# Mutating a minibinder against the molybdopterin synthase catalytic subunit

The target is the molybdopterin synthase catalytic subunit from Gemmatimonadota.

Target sequence: MSVRTAIVRRAIDVSALLSEVGDTANGATVIFLGHVREMNDGRTVSGIEYSAYGEMAERELAAIASECAAHFGVAHLVAEHRLGALELGDVSIAIAVAHPHRAEAYEASRFVIEEVKRRLPIWKREGYVDGTSDWVNAAGIAHEQRAEERQ

Starting binder sequence: DKEKEKFMIEVVLFLMQIREDYPAVSGDIIYEVYRKILKLKEELPVKEFKKEAKKIMKEFKKEAEKIQAEQ

Here is the predicted structure of the unmutated complex.
Amino acid sequence: MSVRTAIVRRAIDVSALLSEVGDTANGATVIFLGHVREMNDGRTVSGIEYSAYGEMAERELAAIASECAAHFGVAHLVAEHRLGALELGDVSIAIAVAHPHRAEAYEASRFVIEEVKRRLPIWKREGYVDGTSDWVNAAGIAHEQRAEERQ
Amino acid sequence: DKEKEKFMIEVVLFLMQIREDYPAVSGDIIYEVYRKILKLKEELPVKEFKKEAKKIMKEFKKEAEKIQAEQ
């Protein structure tokens, strides 16, 4: 049983993650990919910048992965979250889970992504094609005005 | 919930500032504070959460100053 997590500023190499969990798995492998999407709330997204308290984000992601492995008994779990400026279609988070059984693999994958959304100290700023930007979590519209004022 | 998440950004920025201003404070201690506040977010209504989190942050800053001065 192995668990690896990382917060990275490089592109996530999805093929490498699959090889990492797939070489040792004799069962189901589930991968979840979060992508930068073109549309959000009726506005066209041109890019996203992910920011974090990196050291804390690394610790929390590792904790989430350990809790998942302990609870579901996964054979291998690898999770990476990317920070910095991302373009449309880029992978922002990848979670690969290998488990002897497919039901547990699905549940483990879901556990990780849901806990990441709840617990990881990462926030994002969406850029739009009209040249504006906005912090899209709980207060996106209000942050759009403040972001423009700082620029 | 939106208000809690917005306040968590303030909490994270505060903890980043602590790490930057007081390098003698270990990352383990900062992480413990983060986890404590995150647990309060899950357990308390927004008004009580913000009150208790601000109290923790204020007390932690005083502790960070003391730790740094002892270096």
């Amino acid at each position: 049983m192995s668990v690896r997590t990382a917060i990275v500023r490089r592109a996530i190499d999805v093929s490498a993650l699959l090889s990492e969990v797939g070489d040792t798995a004799n069962g189901a492998t589930v991968i979840f990919l979060g992508h930068v999407r073109e549309m959000n709330d009726g506005r066209t997204v041109s890019g996203i910048e992910y920011s974090a308290y990196g050291e804390m984000a690394e610790r929390e992601l590792a904790a989430i992965a350990s809790e998942c492995a302990a609870h579901f008994g996964v054979a291998h779990l690898v999770a990476e979250h990317r920070l910095g400026a991302l373009e449309l279609g880029d992978v922002s988070i990848a979670i690969a889970v290998a488990h002897p059984h497919r039901a547990e693999a699905y549940e483990a994958s879901r556990f990780v992504i849901e806990e990441v959304k709840r617990r990881l100290p990462i926030w994002k700023r969406e850029g739009y094609v009209d040249g504006t930007s906005d912090w899209v979590n709980a207060a996106g519209i209000a942050h759009e005005q403040r972001a423009e004022e700082r620029q | 919930d939106k208000e809690k998440e917005k306040f968590m950004i303030e909490v994270v920025l505060f903890l980043m500032q602590i790490r930057e201003d007081y390098p003698a404070v270990s990352g383990d201690i900062i992480y413990e504070v983060y986890r404590k506040i995150l647990k309060l977010k899950e357990e308390l209504p927004v008004k009580e959460f913000k009150k208790e989190a601000k109290k923790i942050m204020k007390e932690f800053k005083k502790e960070a100053e003391k730790i740094q001065a002892e270096q």

All structures here are predicted, and all outcomes are computed from their binding interfaces rather than measured.

## The surface around target Tyr53 and Met56

Mutant 1 combines Leu13Ala and Leu15Lys in binder helix 1 with Ile30Met in helix 2. Against the starting baseline, the predicted binding verdict is strongly unfavorable. In the baseline, Leu13 rests on target Trp123, Leu15 on target Tyr53 and Met56, and Ile30 on target Tyr53. The mutant has no reliable bound position, plausibly because it shrinks one hydrophobic side chain and puts a charge in place of another. It is dropped.

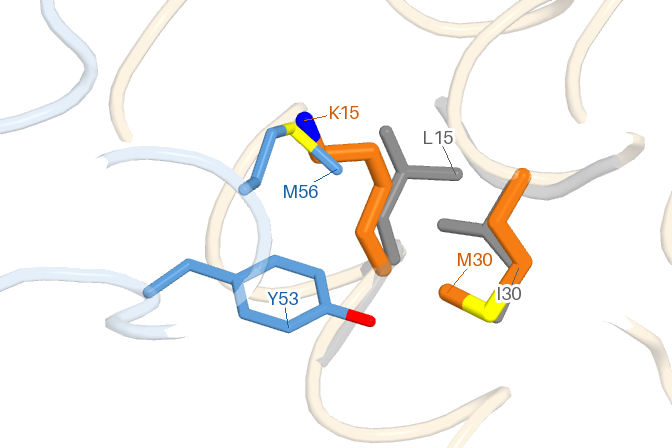
Leu15Lys and Ile30Met are overlaid on the baseline pose near target Tyr53 and Met56, with old side chains gray, new ones orange and target residues blue. Each close-up shows one of several predicted models, with close polar atoms joined by dashes; the text follows the consensus of the predictions, so the two can differ.

Mutant 2 carries Glu5Met, Leu13Met and Tyr34Leu, and its affinity is estimated to be far below the baseline's. Binder Tyr34, in helix 2, normally lies against target Met56 and Pro121 and hydrogen bonds to the backbone of target Arg119. Leucine cannot make that bond, which may be why the mutant cannot be placed with confidence. Binder Glu5 only grazes the target, but altering Leu13 beside target Trp123 could also contribute. The baseline stays.

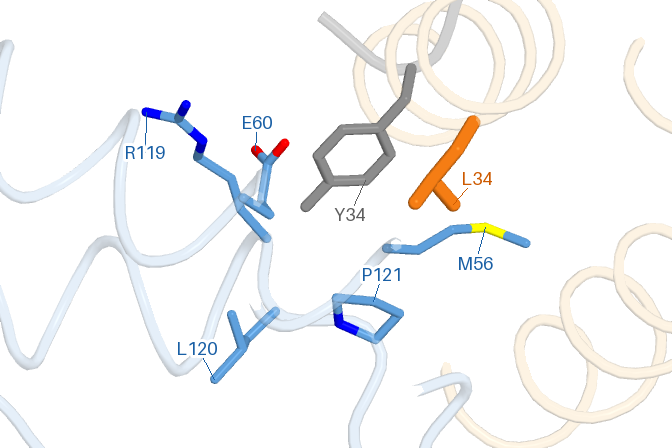
Tyr34Leu is shown with target Met56, Glu60, Arg119 and Pro121.

Mutant 3 is Gly27Phe, in helix 2. Put simply, it is predicted to make the binder stick more tightly. Glycine scarcely reaches target Glu55 and Arg59, whereas phenylalanine lies against both, along with target Tyr53 and Met56. The ring probably fills vacant space between the target's loop and helix, where even charged residues offer nonpolar carbon chains. Although binder Arg35 loses its packing against target Glu60, this mutant becomes the baseline.

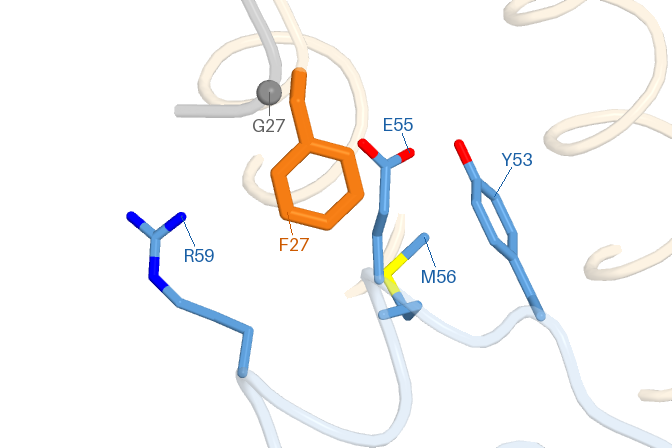
Gly27Phe is shown with target Tyr53, Glu55, Met56 and Arg59.

## Target Trp123 and the charged helix around Glu60

Looking at mutant 4, Ile9Leu with Tyr31Arg, the computed verdict is favorable. In helix 1, Ile9 has no consistent partner, while Leu9 reaches Trp123 on a target strand. In helix 2, Arg31 keeps the tyrosine's packing against target Met56 and Arg59 and replaces its hydrogen bond to target Glu60 with a salt bridge, though it sits near the like charges of target Arg59 and Arg119. Binder Glu5 also gains contact with target Asn137. Either mutation could account for the gain, and both are carried forward.

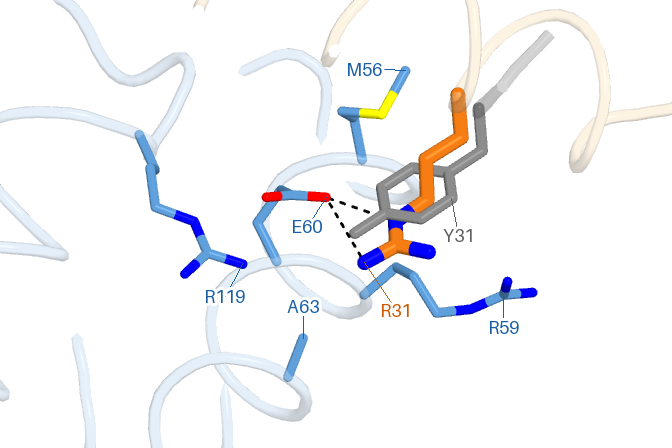
Tyr31Arg is shown with target Met56, Arg59, Glu60 and Arg119.

Mutant 5, Leu9Met with Arg31Gly, has an estimated affinity far lower than the baseline's and is discarded. No dependable complex emerges. Glycine cannot supply the packing of Arg31 or its salt bridge to target Glu60, and it tends to destabilize helices. Methionine may also fit target Trp123 less well than leucine does.

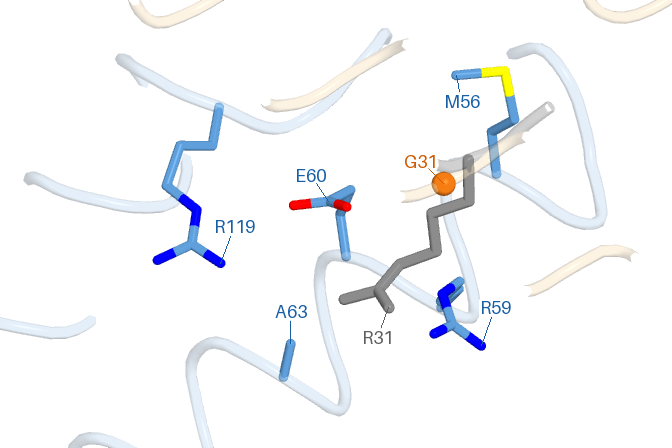
Arg31Gly is shown with target Met56, Arg59, Glu60 and Arg119.

Mutant 6 brings Arg19Leu, Phe27Trp and Glu42Asp, which are predicted to make the binder hold much less tightly. Its placement is uncertain, and it is set aside. Leucine cannot keep the salt bridge from Arg19 in helix 1 to target Glu55, and aspartate shortens the helix 2 side chain that pairs with target Arg118. Tryptophan may also be too bulky for the space Phe27 occupies.

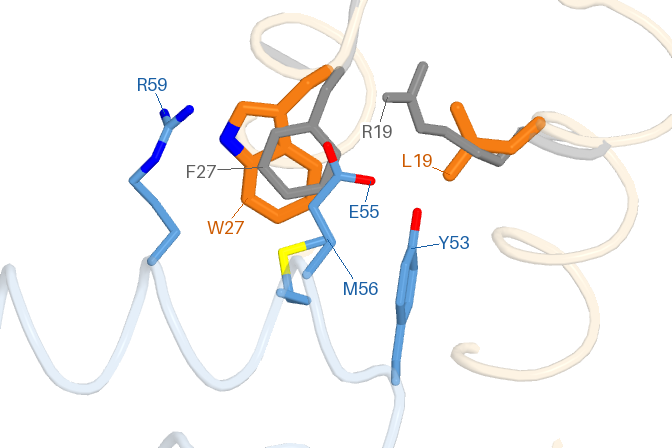
Phe27Trp and Arg19Leu are overlaid on the baseline pose near target Tyr53, Glu55, Met56 and Arg59.

For mutant 7, Leu15Gln with Arg35Glu, the modelled verdict is strongly unfavorable. Binder Arg35, in helix 2, forms a salt bridge with target Glu60, so reversing its charge probably sets two acids against each other. Binder Leu15 now only brushes target Tyr53, though a polar replacement could disturb the binder's own packing. The mutant has no trustworthy pose to distinguish these explanations, and the baseline stands.

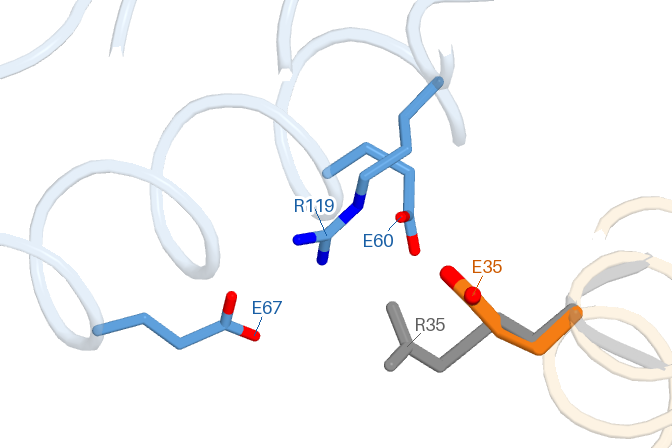
Arg35Glu is overlaid on the baseline pose near target Glu60, Glu67 and Arg119.

## The edge at target Asn137 and the aromatic surfaces

Mutant 8 is Glu5Ala, and its affinity is estimated to be close to the baseline's. Near the start of helix 1, Glu5 leans on target Asn137 and hydrogen bonds to it, while alanine makes only glancing contact. This peripheral bond seems to add little, perhaps because water satisfies the same groups about as well. The mutation is not adopted.

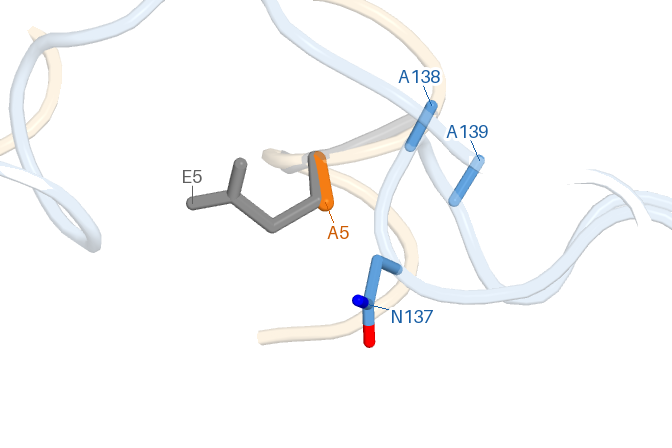
Glu5Ala is shown near target Asn137, Ala138 and Ala139, with the old binder overlaid on the new pose.

Mutant 9, Phe27Pro, is expected to make the binder stick less tightly. Proline keeps the contact with target Glu55 but gives up target Tyr53, Met56 and Arg59. Binder Ile30 gains packing against target Tyr53, while binder Arg31 and Tyr34 lose theirs against target Met56 and Glu60, respectively. As with glycine, a small residue appears to leave this surface poorly covered. Phe27 stays.

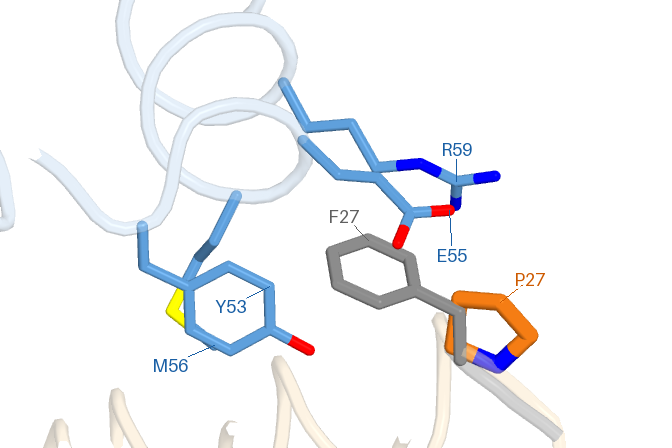
Phe27Pro is shown with target Tyr53, Glu55, Met56 and Arg59.

Looking at mutant 10, with Glu5Asp, Met8Ala and Val12Ile in helix 1, the predicted verdict is favorable. Binder position 5 lets go of target Asn137, and position 8 loses its faint contact with target Trp123. Ile12 meets the same target residues as valine, Tyr53, Pro121 and Trp123, with a slightly larger side chain. The binder shifts, bringing its Leu13 and Met16 against target Trp123. Better coverage of that ring may explain the gain, though no single mutation can be credited. All three enter the baseline.

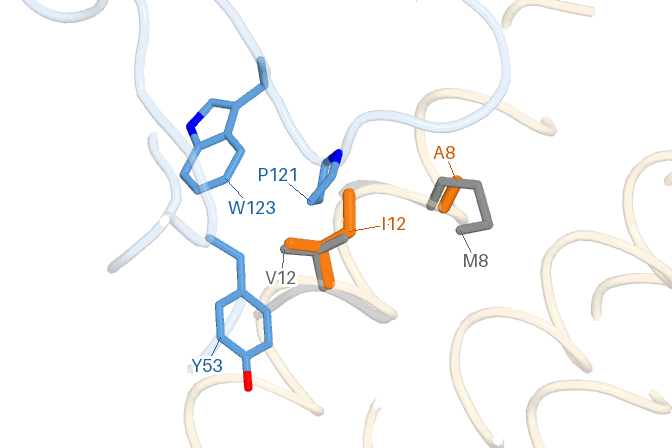
Val12Ile and Met8Ala are shown near target Tyr53, Pro121 and Trp123, with the old binder overlaid on the new pose.

Mutant 11 carries Glu10Arg, Leu13Asn and Leu15Ile, and its estimated affinity falls far below that of the new baseline. It finds no convincing binding mode and is dropped. A polar asparagine is probably a poor substitute for Leu13 against target Trp123. Binder Glu10 and Leu15 only skim target Ile141 and Tyr53, respectively, but their replacements may still matter.

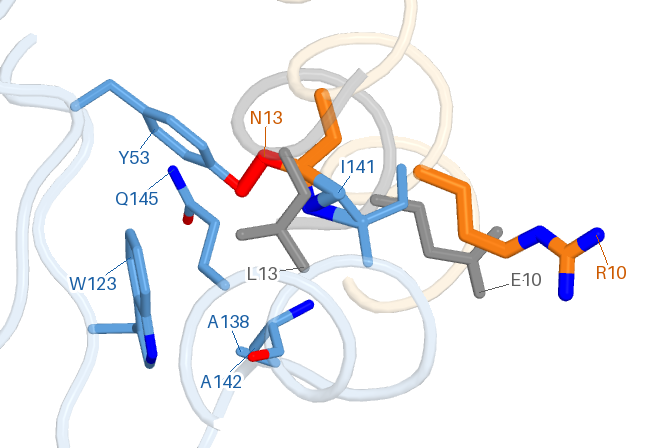
Leu13Asn and Glu10Arg are shown with target Tyr53, Trp123 and Ile141.

## The charged contacts at target Glu55 and Glu60

Mutant 12 pairs Leu13Val with Arg31Glu. In short, the prediction is a much looser hold, with no well-defined complex. Glutamate would face target Glu60 with a like charge where arginine forms a salt bridge, and valine has less reach toward target Trp123. Any attraction to nearby target Arg59 and Arg119 apparently fails to compensate. Neither mutation is kept.

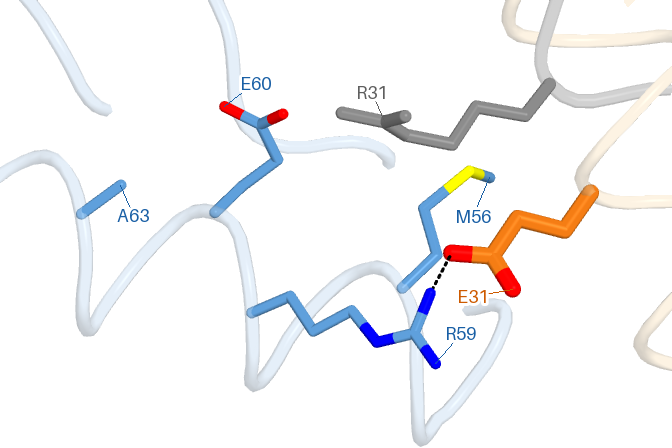
Arg31Glu is shown with target Met56, Arg59, Glu60 and Ala63.

For mutant 13, Arg35Gln, the computed verdict is neutral. The pose shifts, and a hydrogen bond to target Glu60 replaces the salt bridge. Glutamine also removes a positive charge from beside target Arg119, so lost attraction and relieved repulsion may roughly cancel. The baseline keeps Arg35.

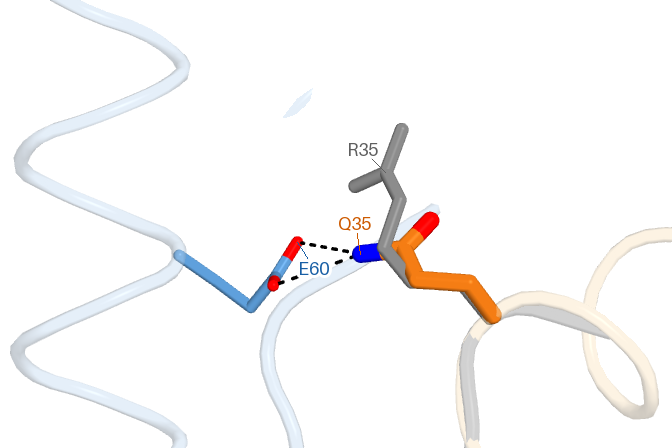
Arg35Gln is shown beside target Glu60, with the old binder overlaid on the new pose.

Mutant 14 combines Arg35Gln with Ile56Leu and Gln68Glu, and its affinity is estimated to be about that of the baseline. Gln35 again hydrogen bonds to target Glu60 in a shifted pose. Binder positions 56 and 68 lie in helix 3 and have no persistent target contact before or after, consistent with their having little effect. The baseline is unchanged.

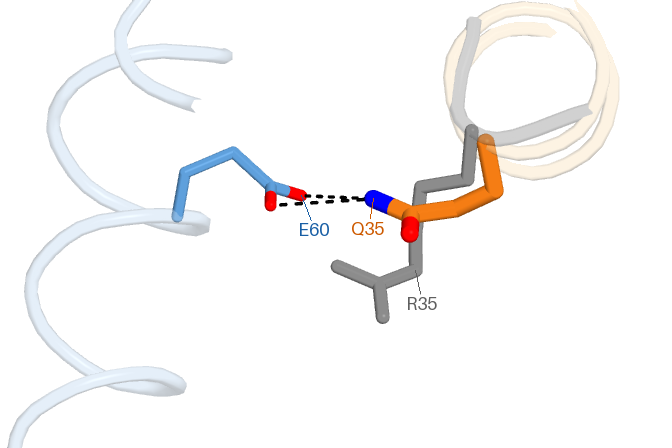
Arg35Gln in this triple mutant is shown beside target Glu60, with the old binder overlaid on the new pose.

Mutant 15 places Phe27Val, Ile30Pro and Arg31Tyr in helix 2, and is predicted to stick far less tightly. It cannot be positioned reliably and is discarded. Valine offers less surface than Phe27 to target Tyr53 and Met56, and proline may distort the helix even though Ile30 hardly meets the target. Tyr31 gives up the salt bridge to target Glu60, but earlier baselines accommodate it, so it is unlikely to be the whole cause.

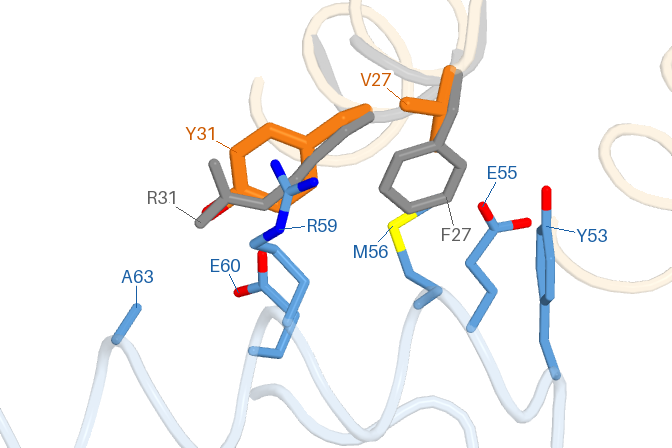
Arg31Tyr and Phe27Val are overlaid on the baseline pose near target Tyr53, Met56, Arg59 and Glu60.

Looking at mutant 16, Arg19Ala, the modelled verdict is neutral. The salt bridge to target Glu55 disappears, leaving alanine just within reach of target Tyr53. As the binder shifts, its Leu9 meets target Ala138, its Ile30 meets target Tyr53, and its Arg31 is no longer close to target Arg119. These adjustments may offset the loss, or the bridge may be worth little. Arg19 is retained.

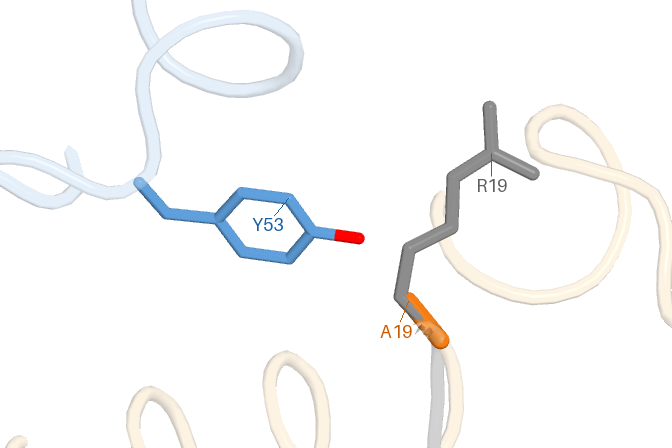
Arg19Ala is shown near target Tyr53, with the old binder overlaid on the new pose.

Mutant 17, with Ile18Asp, Arg19Phe and Lys61Val, has a computed affinity far lower than the baseline's. No credible pose results, and it is dropped. Losing the bridge to target Glu55 seems insufficient, since Arg19Ala is tolerated. Binder Ile18 in helix 1 and Lys61 in helix 3 have no regular target partners, so the contacts do not explain the result. Aspartate might destabilize the fold, or phenylalanine might crowd the interface.

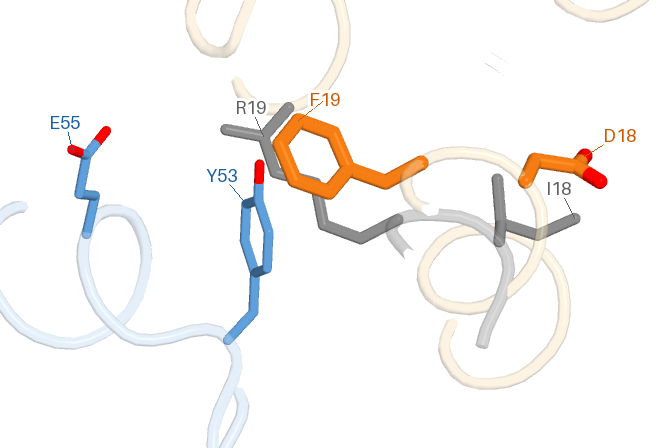
Arg19Phe and Ile18Asp are shown with target Tyr53 and Glu55.

## Helix 1 against target Trp123 and Tyr53

Mutant 18 is Leu9Met with Leu15Val. Put simply, the pair is predicted to weaken binding greatly, leaving the bound arrangement unresolved. Flexible methionine may replace Leu9 poorly against target Trp123. Binder Leu15 makes little contact with target Tyr53, so any cost of valine may come from its weaker helix preference or altered internal packing. Both leucines stay.

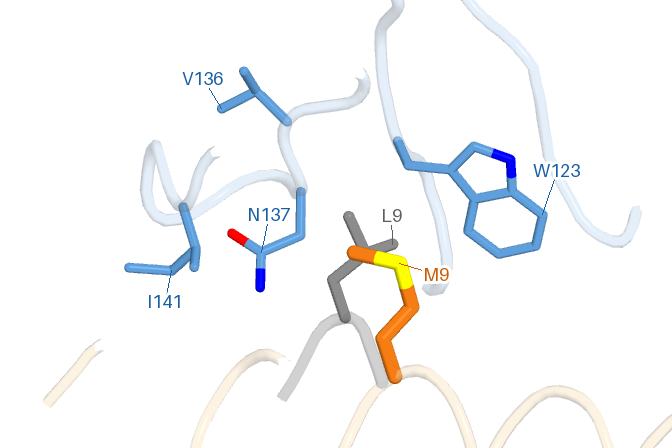
Leu9Met is shown with target Trp123, Val136, Asn137 and Ile141.

For mutant 19, with Glu10Gln, Ile12Met and Met16Glu, the predicted verdict is strongly unfavorable. Met12 retains target Tyr53 and Pro121 but trades target Trp123 for Met56. Glu16 also loses target Trp123 while staying against Tyr53, and Gln10 loses a marginal contact with target Ile141. Uncovering the tryptophan and bringing a charge onto an aromatic surface are both plausible costs. The baseline is kept.

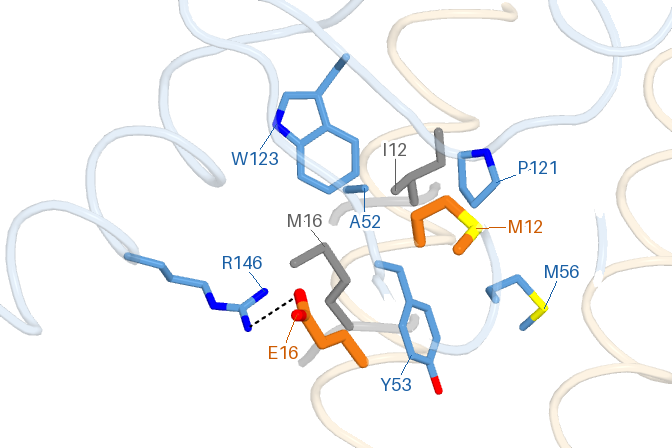
Ile12Met and Met16Glu are shown with target Tyr53, Met56, Pro121 and Trp123.

## The whole interface

The best design overall is mutant 10, which carries Glu5Asp, Met8Ala, Ile9Leu, Val12Ile, Gly27Phe and Tyr31Arg. Its predicted binding is far better than the starting design's, and its interface is modelled with confidence.

Final binder sequence: DKEKDKFALEVILFLMQIREDYPAVSFDIIREVYRKILKLKEELPVKEFKKEAKKIMKEFKKEAEKIQAEQ

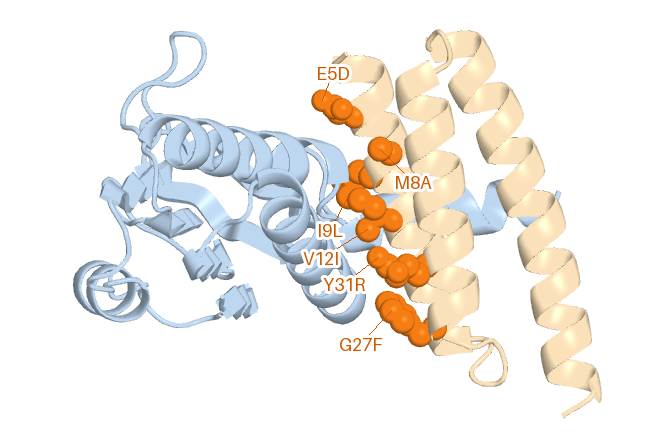
The final complex is shown with the target pale blue, the binder pale orange and the side chains that differ from the start as orange spheres.

The predictions favor a hydrophobic face on helix 1, with binder Leu9, Ile12, Leu13 and Met16 covering target Trp123, and Ile12 and Met16 also meeting target Tyr53. On helix 2, the clearest single-mutation evidence supports phenylalanine at position 27, spanning target Tyr53, Glu55, Met56 and Arg59. Binder Tyr34 adds a ring against target Met56 and Pro121 and a hydrogen bond to the backbone of target Arg119, a residue that binder Leu38 also rests on.

Around this packing, the favored design pairs opposite charges: binder Arg31 and Arg35 with target Glu60, Arg19 with target Glu55, Asp28 with target Arg59, and Glu42 with target Arg118. Not every pair appears necessary, since alanine at 19 and glutamine at 35 are each tolerated, and the other pairs are not tested in isolation.

The predictions disfavor glycine or proline at binder position 27. Less certainly, because the mutations come in groups, they argue against acids at 31 or 35, polar residues at 13 or 16, and helix breakers at 30 or 31. Even hydrophobic swaps deserve caution: every mutant that replaces Leu13 or Leu15, or puts methionine at 9 or 12, is predicted to bind far worse, which suggests that side-chain shape matters along with hydrophobicity.